Side-chain substitutions in a minibinder against molybdopterin synthase catalytic subunit

The binder covers a patch of the molybdopterin synthase catalytic subunit (Terrabacteria group) where strand, loop and helix residues meet, presenting aromatic and aliphatic side chains, exposed backbone and a glutamate. All structures and outcomes here are computed, so treat them as plausible but untested predictions.

Target: MRDSVIVAVNAEYVSADFPIRAGDEVALIPPVSGGAPGPDIDRDDDAYFRITDAPLDVAAMHDLVLRPEAGAVSVFSGVVRNNNLGREVDYLEYEAYPAMACKIMRQIAEEVRARWEVCAVAMHHRRGRLEIGEASVVIAVSSPHRREGIEACHYAIDRLKAIVPVWKKEVWADGEHWIEGSLTPQAEARGAD

Starting binder, 63 residues in three helices: QSFEEALRELSRFLIKVLLDGTEEARERAWAWFKMFMEGNGFHDEEKIRRMFERIVEIAKARQ

Computed backbone of the complex, before any changes:
Amino acid sequence: MRDSVIVAVNAEYVSADFPIRAGDEVALIPPVSGGAPGPDIDRDDDAYFRITDAPLDVAAMHDLVLRPEAGAVSVFSGVVRNNNLGREVDYLEYEAYPAMACKIMRQIAEEVRARWEVCAVAMHHRRGRLEIGEASVVIAVSSPHRREGIEACHYAIDRLKAIVPVWKKEVWADGEHWIEGSLTPQAEARGAD
Amino acid sequence: QSFEEALRELSRFLIKVLLDGTEEARERAWAWFKMFMEGNGFHDEEKIRRMFERIVEIAKARQ
């Protein structure tokens, strides 16, 4: 019974490709600095702030934030590089806590709206295995003019990296190496040479 | 979702982060735990830190 309840919550989150409004309990205890929803939060929030196992679609994100009053769309796409700290990276794996991640992404959007004149904000983050060249995060901001959007986009990615509960693990071998467990943090230290 | 279920889900995520074994992983896990607890009305940092240290102990035991 407990397993079925937990699976139902997880399955609902995963199958929707949209952030779950699990924040009903969290929204009852909002952070002082930004718990109140804005006018745009009630519209299709799952499409705007999302953790997903699916590849991120930059063009779809651009289209999602188009508004008649916006003369600019600014997009940031963080992509997987083939190297890190002098090592060749095979692939990345992202862990995430989706309920909190989506709530915090929404909070960042409120911070953006408090600082800049923007029209729409969307943030998607990939979870699971990513290959080189795949986007791990896409942020799209529409705005009346380019400077506000570019500055807001820069602020949003910095905030996302600082406070959103996502965690990256680098893997040097395919599943064979990972299956042996030698890529654990302690094995990582041994293999760093 | 109840507070207990949310805390359990967060704890599972933080354990995975803490398995990294780095100071950065520990600092990030602490920041997320503290943010979660404060957002749920808990503001006694010493008590929050003691609960976090138990999560760290669980992660260490799984290594």
């Amino acid at each position: 019974m407990r397993d079925s309840v937990i699976v139902a919550v997880n399955a609902e989150y995963v199958s929707a490709d949209f952030p779950i409004r699990a924040g009903d309990e969290v929204a009852l205890i909002p952070p002082v600095s930004g718990g109140a929803p804005g006018p745009d939060i009630d519209r299709d929030d799952d499409a705007y702030f999302r953790i997903t196992d699916a590849p991120l679609d930059v063009a779809a994100m651009h289209d999602l934030v188009l508004r008649p009053e916006a003369g600019a769309v600014s997009v940031f796409s963080g992509v997987v590089r083939n190297n890190n700290l002098g090592r060749e990276v095979d692939y990345l794996e992202y862990e995430a806590y989706p309920a909190m991640a989506c709530k915090i992404m929404r909070q960042i959007a409120e911070e953006v709206r408090a600082r800049w004149e923007v029209c729409a904000v969307a943030m998607h983050h990939r979870r699971g295995r990513l290959e080189i060249g795949e986007a791990s995060v896409v942020i799209a901001v529409s705005s009346p003019h380019r400077r506000e959007g570019i500055e807001a986009c820069h602020y949003a990615i910095d905030r996302l990296k600082a406070i959103v509960p996502v965690w990256k693990k680098e893997v040097w071998a395919d599943g064979e190496h990972w299956i042996e467990g030698s890529l654990t943090p302690q094995a990582e230290a041994r293999g760093a040479d | 979702q109840s507070f207990e279920e949310a805390l359990r889900e967060l704890s599972r995520f933080l354990i995975k982060v803490l398995l990294d074994g780095t100071e950065e992983a520990r600092e990030r896990a602490w920041a997320w735990f503290k943010m979660f607890m404060e957002g749920n009305g808990f503001h006694d940092e010493e008590k929050i830190r003691r609960m976090f240290e138990r999560i760290v102990e669980i992660a260490k035991a799984r290594q």

Each trial is compared with the parent, meaning the best design so far. Substitutions are always in the binder.

1. F13I and D20N. On helix 1, F13 lies against target E95, A96, Y97, P165, V166 and W167, while D20 touches W167. With these substitutions, the binder is predicted to grip much worse. No reliable pose emerges. Isoleucine may be unable to cover the ring's broad footprint, though D20N could contribute.

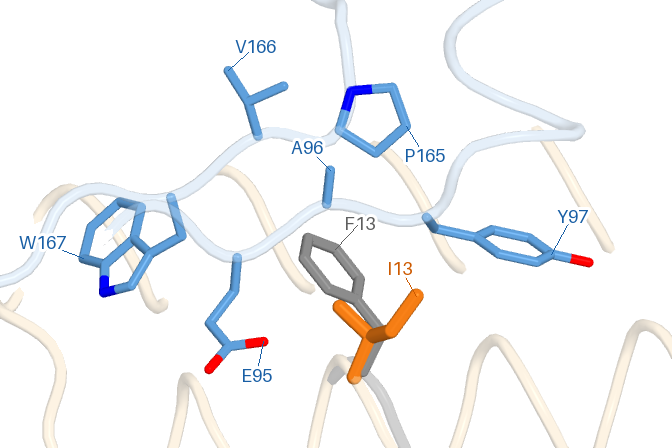
F13I beside target Y97, P165 and W167, with the old side chain gray, the new one orange and target residues blue. Here and below, any dashes link polar atoms that lie close in one sampled model; a bond that most other predictions lack is treated as absent in the text.

2. S2Y and W32F. S2 makes no lasting contact, while W32, on helix 2, rests on target V164, P165 and W167 and hydrogen-bonds to the I163 backbone. The variant is predicted to be strongly affinity-reducing. Its placement is uncertain. Phenylalanine is smaller and lacks the indole NH, making W32F the likelier cause.

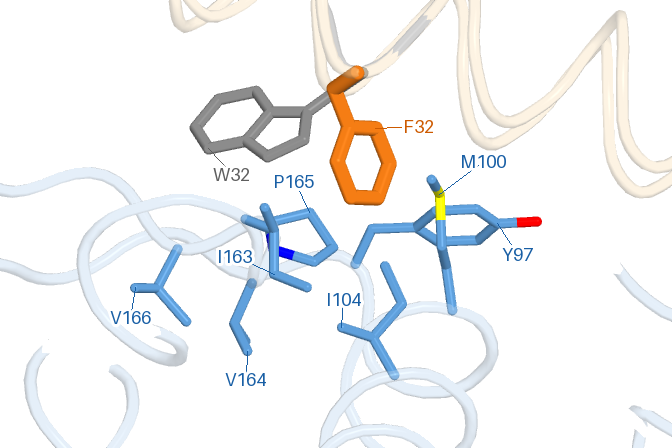
W32F near target I163, V164 and P165.

3. E5L and K16R. On helix 1, E5 has no regular partner and K16 forms a salt bridge with target E95. Predicted consequence: roughly preserved binding. The pose differs, but R16 keeps the bridge and L5 grazes target A36, so either positive side chain seems suitable. The parent stays.

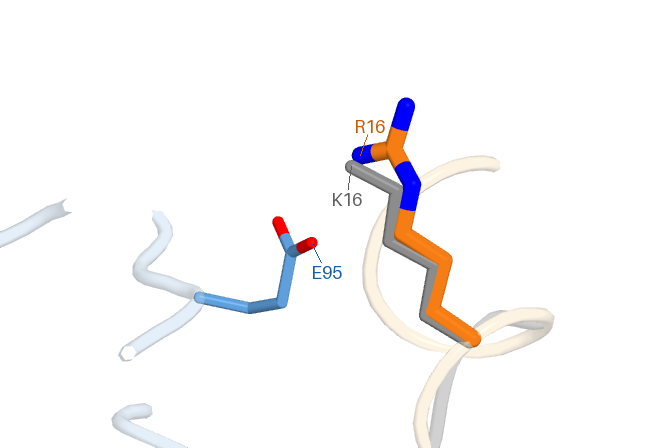
K16R beside target E95.

4. F13W and Q63H. F13 spans the patch from target E95 to W167, and the terminal Q63 has no steady contact. With this pair, the modelled grip is worse. W13 gains a hydrogen bond to the target A96 backbone but loses E95 and W167 as the pose shifts. H63 stays unengaged, so the larger ring probably fits less well.

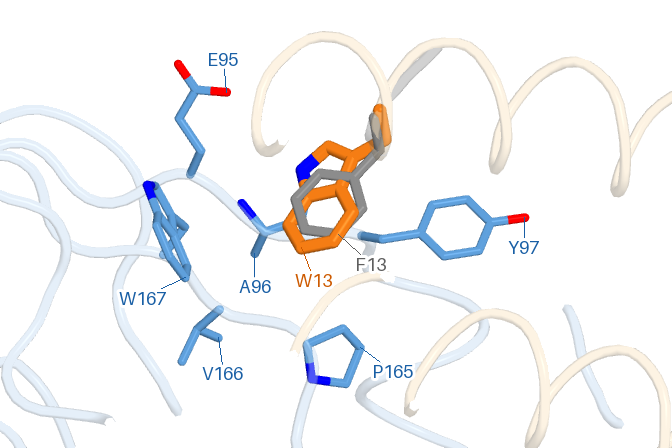
F13W among target E95, A96, Y97 and W167.

5. S2N and F13R. S2 is off the interface, and F13 sits between target Y97, P165 and W167. This variant is expected to reduce affinity sharply. The model cannot place it reliably, plausibly because arginine brings a charge onto a largely nonpolar surface.

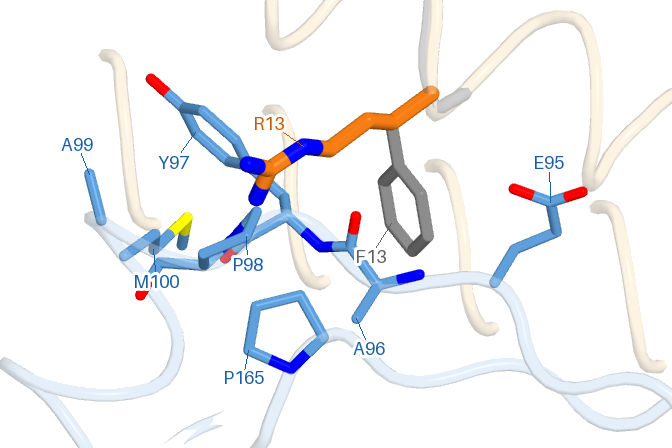
F13R near target E95, Y97 and P165.

6. L10I and F42I. L10, on helix 1, leans on target Y97, while F42, in the loop after helix 2, has no steady partner. Predicted consequence: greatly strengthened binding. I10 keeps Y97, I42 reaches target I29, and the pose shifts. The branched side chains may seat the binder better, but their effects cannot be separated. Both carry forward into the new parent.

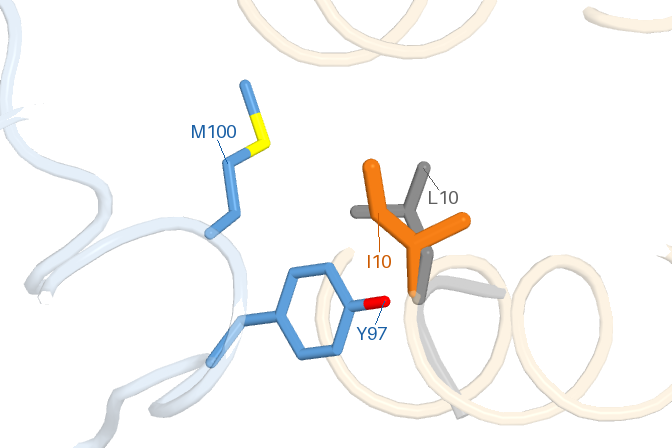
L10I near target Y97 and M100.

7. R28K and G39A. Both are on helix 2, where R28 lies against target W167 and G39 makes no regular contact. With these substitutions, the binder is predicted to hold much less well. K28 loses W167 but hydrogen-bonds to the target K161 backbone, A39 stays unengaged, and binder M51 meets target V9 in a shifted pose. The contacts do not settle the cause, and replacing glycine near the helix end might disturb the binder itself.

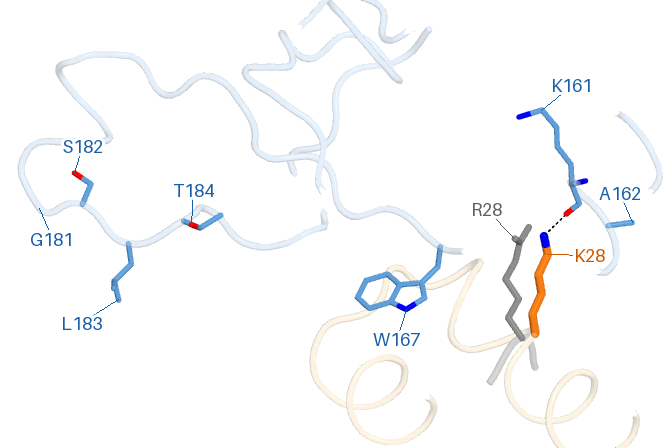
R28K near target K161, A162 and W167.

8. L7E and R54S. L7, on helix 1, has no lasting contact in this parent. R54, on helix 3, forms a salt bridge with target D24 while sitting near the like-charged R21. The computed effect is affinity-reducing. Neither new residue engages the target, and the pose differs. The lost bridge might matter, but so might exchanging a hydrophobic leucine for a charge.

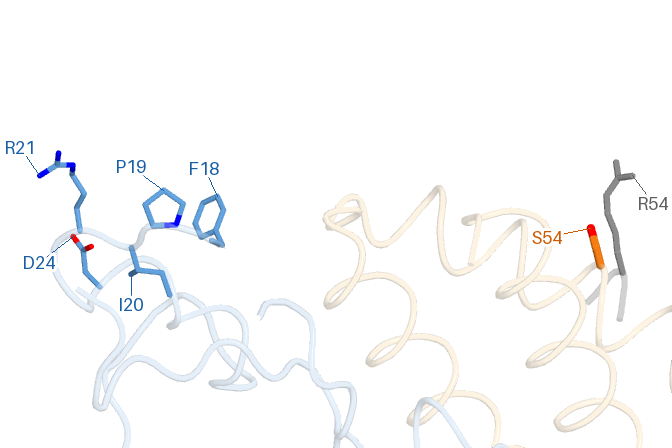
R54S near target R21 and D24.

9. K47E and R54E. On helix 3, K47 pairs with target E25 and R54 with D24. Expected consequence: essentially preserved binding. The pose shifts and neither glutamate finds a partner. These salt bridges therefore look dispensable, which points toward L7E in trial 8 without isolating it. The parent stays.

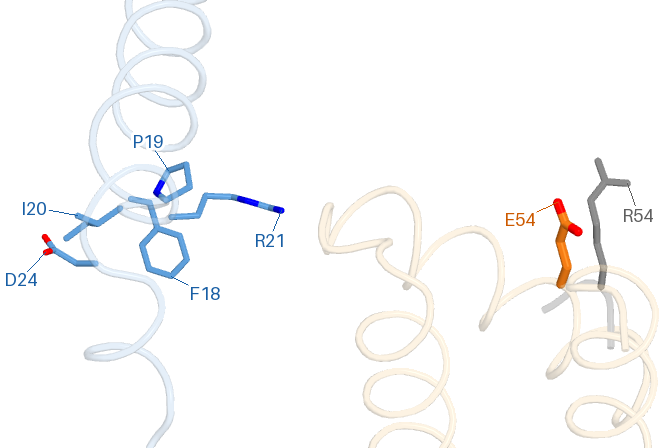
R54E near target R21 and D24.

10. F13E and R54I. F13 covers the target's Y97 and P165 patch, and R54 bridges to D24. With this pair, the predicted grip is far weaker. No dependable pose is found. Since the R54 bridge was expendable in trial 9, the likelier problem is a carboxylate on a nonpolar surface beside target E95.

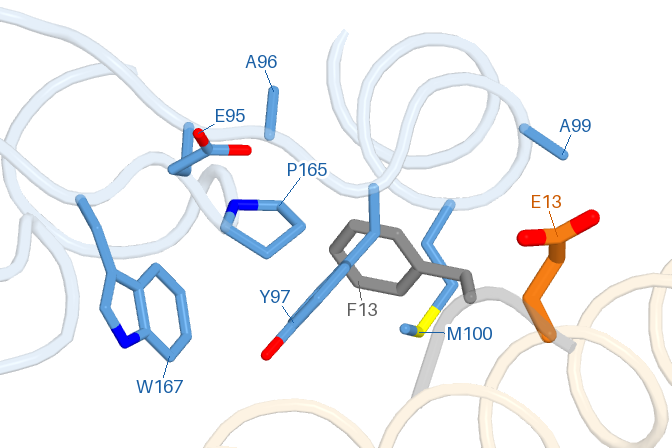
F13E near target E95, Y97, P165 and W167.

11. R26Y and A31M. Neither helix 2 residue steadily touches the target. The variant is predicted to be affinity-enhancing. Y26 remains unengaged, M31 brushes target A162 and I163, and in the shifted pose binder R28 gains a hydrogen bond to the A162 backbone. Methionine may fill out the interface edge, although Y26 could help indirectly. Both join the parent.

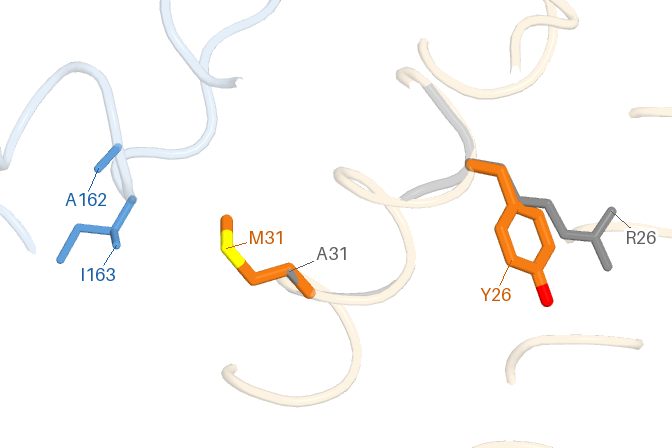
A31M and R26Y, shown with target A162 and I163.

12. R8E and R28K. R8, on helix 1, contacts target I6, while R28 touches W167 and hydrogen-bonds to the K161 and A162 backbones. Modelled consequence: binding stays about the same. E8 only skims target R2, but K28 keeps arginine's contacts despite a shift in pose. Lysine evidently can serve here, which casts suspicion on G39A in trial 7, although that parent was different. Neither substitution is kept.

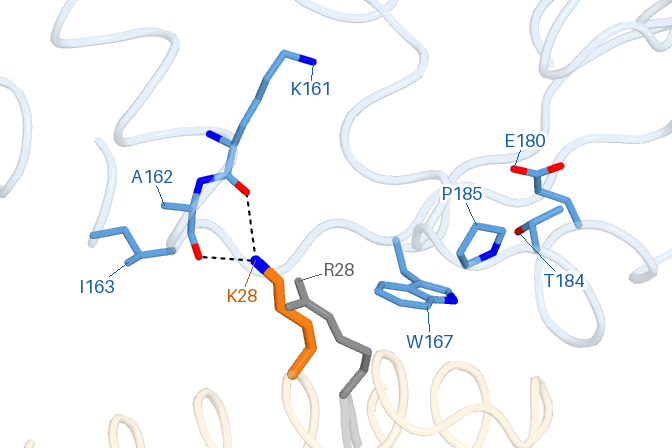
R28K beside target K161, A162 and W167.

13. E9Y and F36I. E9, on helix 1, touches target P39 and Y97, and F36, on helix 2, touches Y97 and M100. With these substitutions, the binder is expected to grip far worse. The pose shifts and Y9 loses P39, while I36 keeps both partners. Those changes hardly explain so large a drop, though tyrosine may crowd the site or isoleucine underfill it.

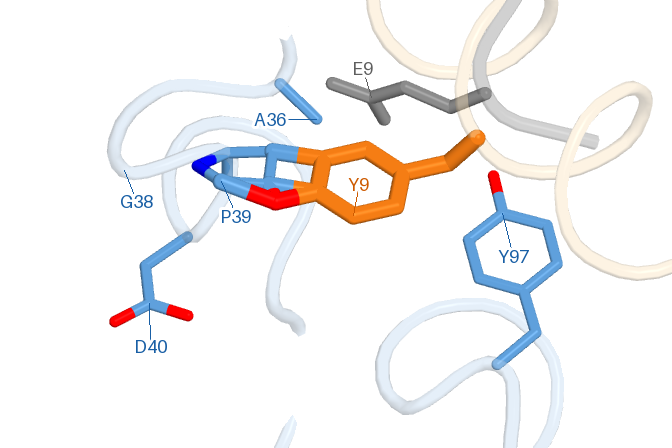
E9Y near target P39 and Y97.

14. F13K and A25S. F13 lies across target Y97, P165 and W167, and A25, on helix 2, also meets W167. The predicted change is strongly affinity-reducing. The binder has no trustworthy placement. Lysine probably replaces the flat ring poorly, and serine adds polarity against the target's tryptophan.

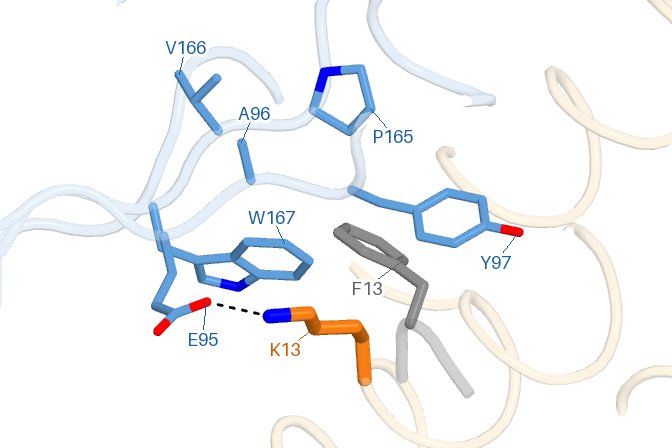
F13K near target Y97, P165 and W167.

15. I10F and R28K. I10 rests on target Y97, and R28 contacts W167 and the K161 and A162 backbones. Computed consequence: largely preserved binding. K28 again retains its partners, F10 adds target M100, and binder M31 settles against I163. However, the pose shifts, separating binder E9 from Y97 and binder F13 from V166 and W167. Gains and losses may cancel, and the parent stays.

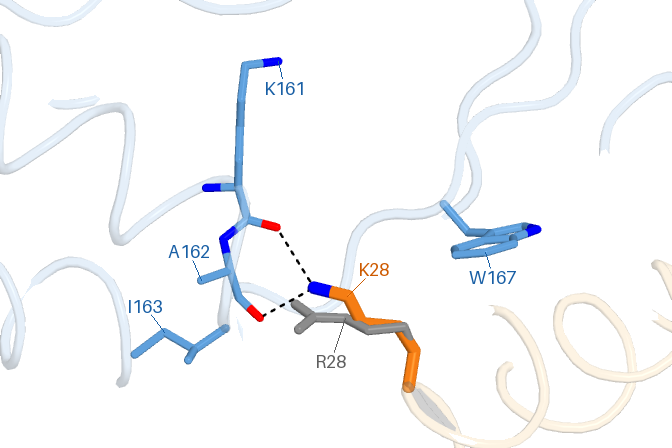
R28K near target K161, A162, I163 and W167.

16. F13A and D20L. F13 reaches from target E95 to W167, which D20 also touches. With this pair, the predicted hold is much poorer. No convincing pose forms. Alanine probably leaves a gap where the ring sat, and any benefit from leucine beside W167 does not compensate.

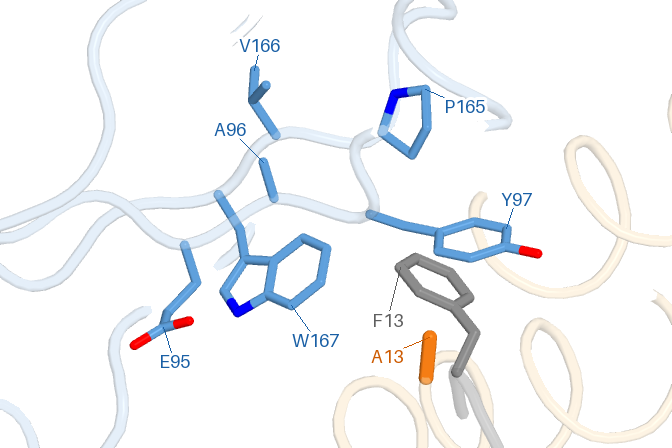
F13A among target Y97, P165, V166 and W167.

The best design overall comes from trial 11 and carries L10I, R26Y, A31M and F42I. It has a confidently modelled interface and is predicted to bind far better than the starting binder.

Final binder: QSFEEALREISRFLIKVLLDGTEEAYERAWMWFKMFMEGNGIHDEEKIRRMFERIVEIAKARQ

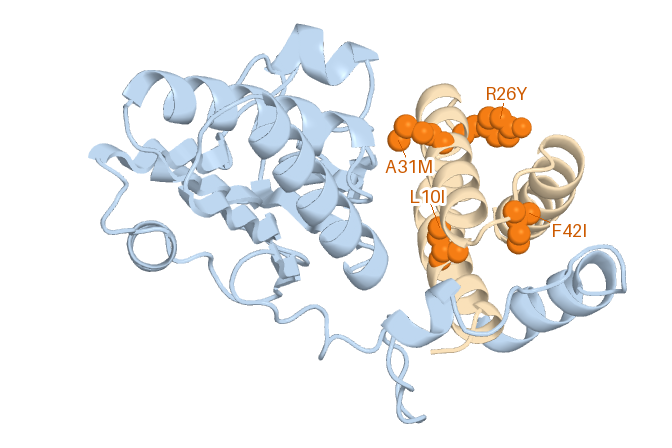
The whole final complex, with the target pale blue, the binder pale orange and side chains that differ from the start as orange spheres.

The predictions favor a binder that covers target Y97, M100 and V164 through W167 with well-fitted nonpolar side chains. Keep phenylalanine at binder position 13: variants with smaller, charged or larger residues all fared worse, though each carried a second substitution. Tryptophan looks preferable at 32, where it supplies both bulk and a hydrogen bond to the target I163 backbone.

Around that center, binder position 10 suits a hydrophobic residue against target Y97, M35 and F36 cover M100, and V17, D20 and A25 border W167. Position 16 takes lysine or arginine opposite target E95. In the best design, either also works at 28, donating hydrogen bonds to the K161 and A162 backbones. Keep I10 with I42 and Y26 with M31, since each pair was favored together.

The salt bridges from helix 3 seem less important, and their partners vary: in the final model, binder R54 pairs with target E12 rather than D24. Avoid charge or lost ring area at position 13, and be wary of the combinations E9Y with F36I, R28K with G39A, and L7E with R54S, all predicted to weaken binding.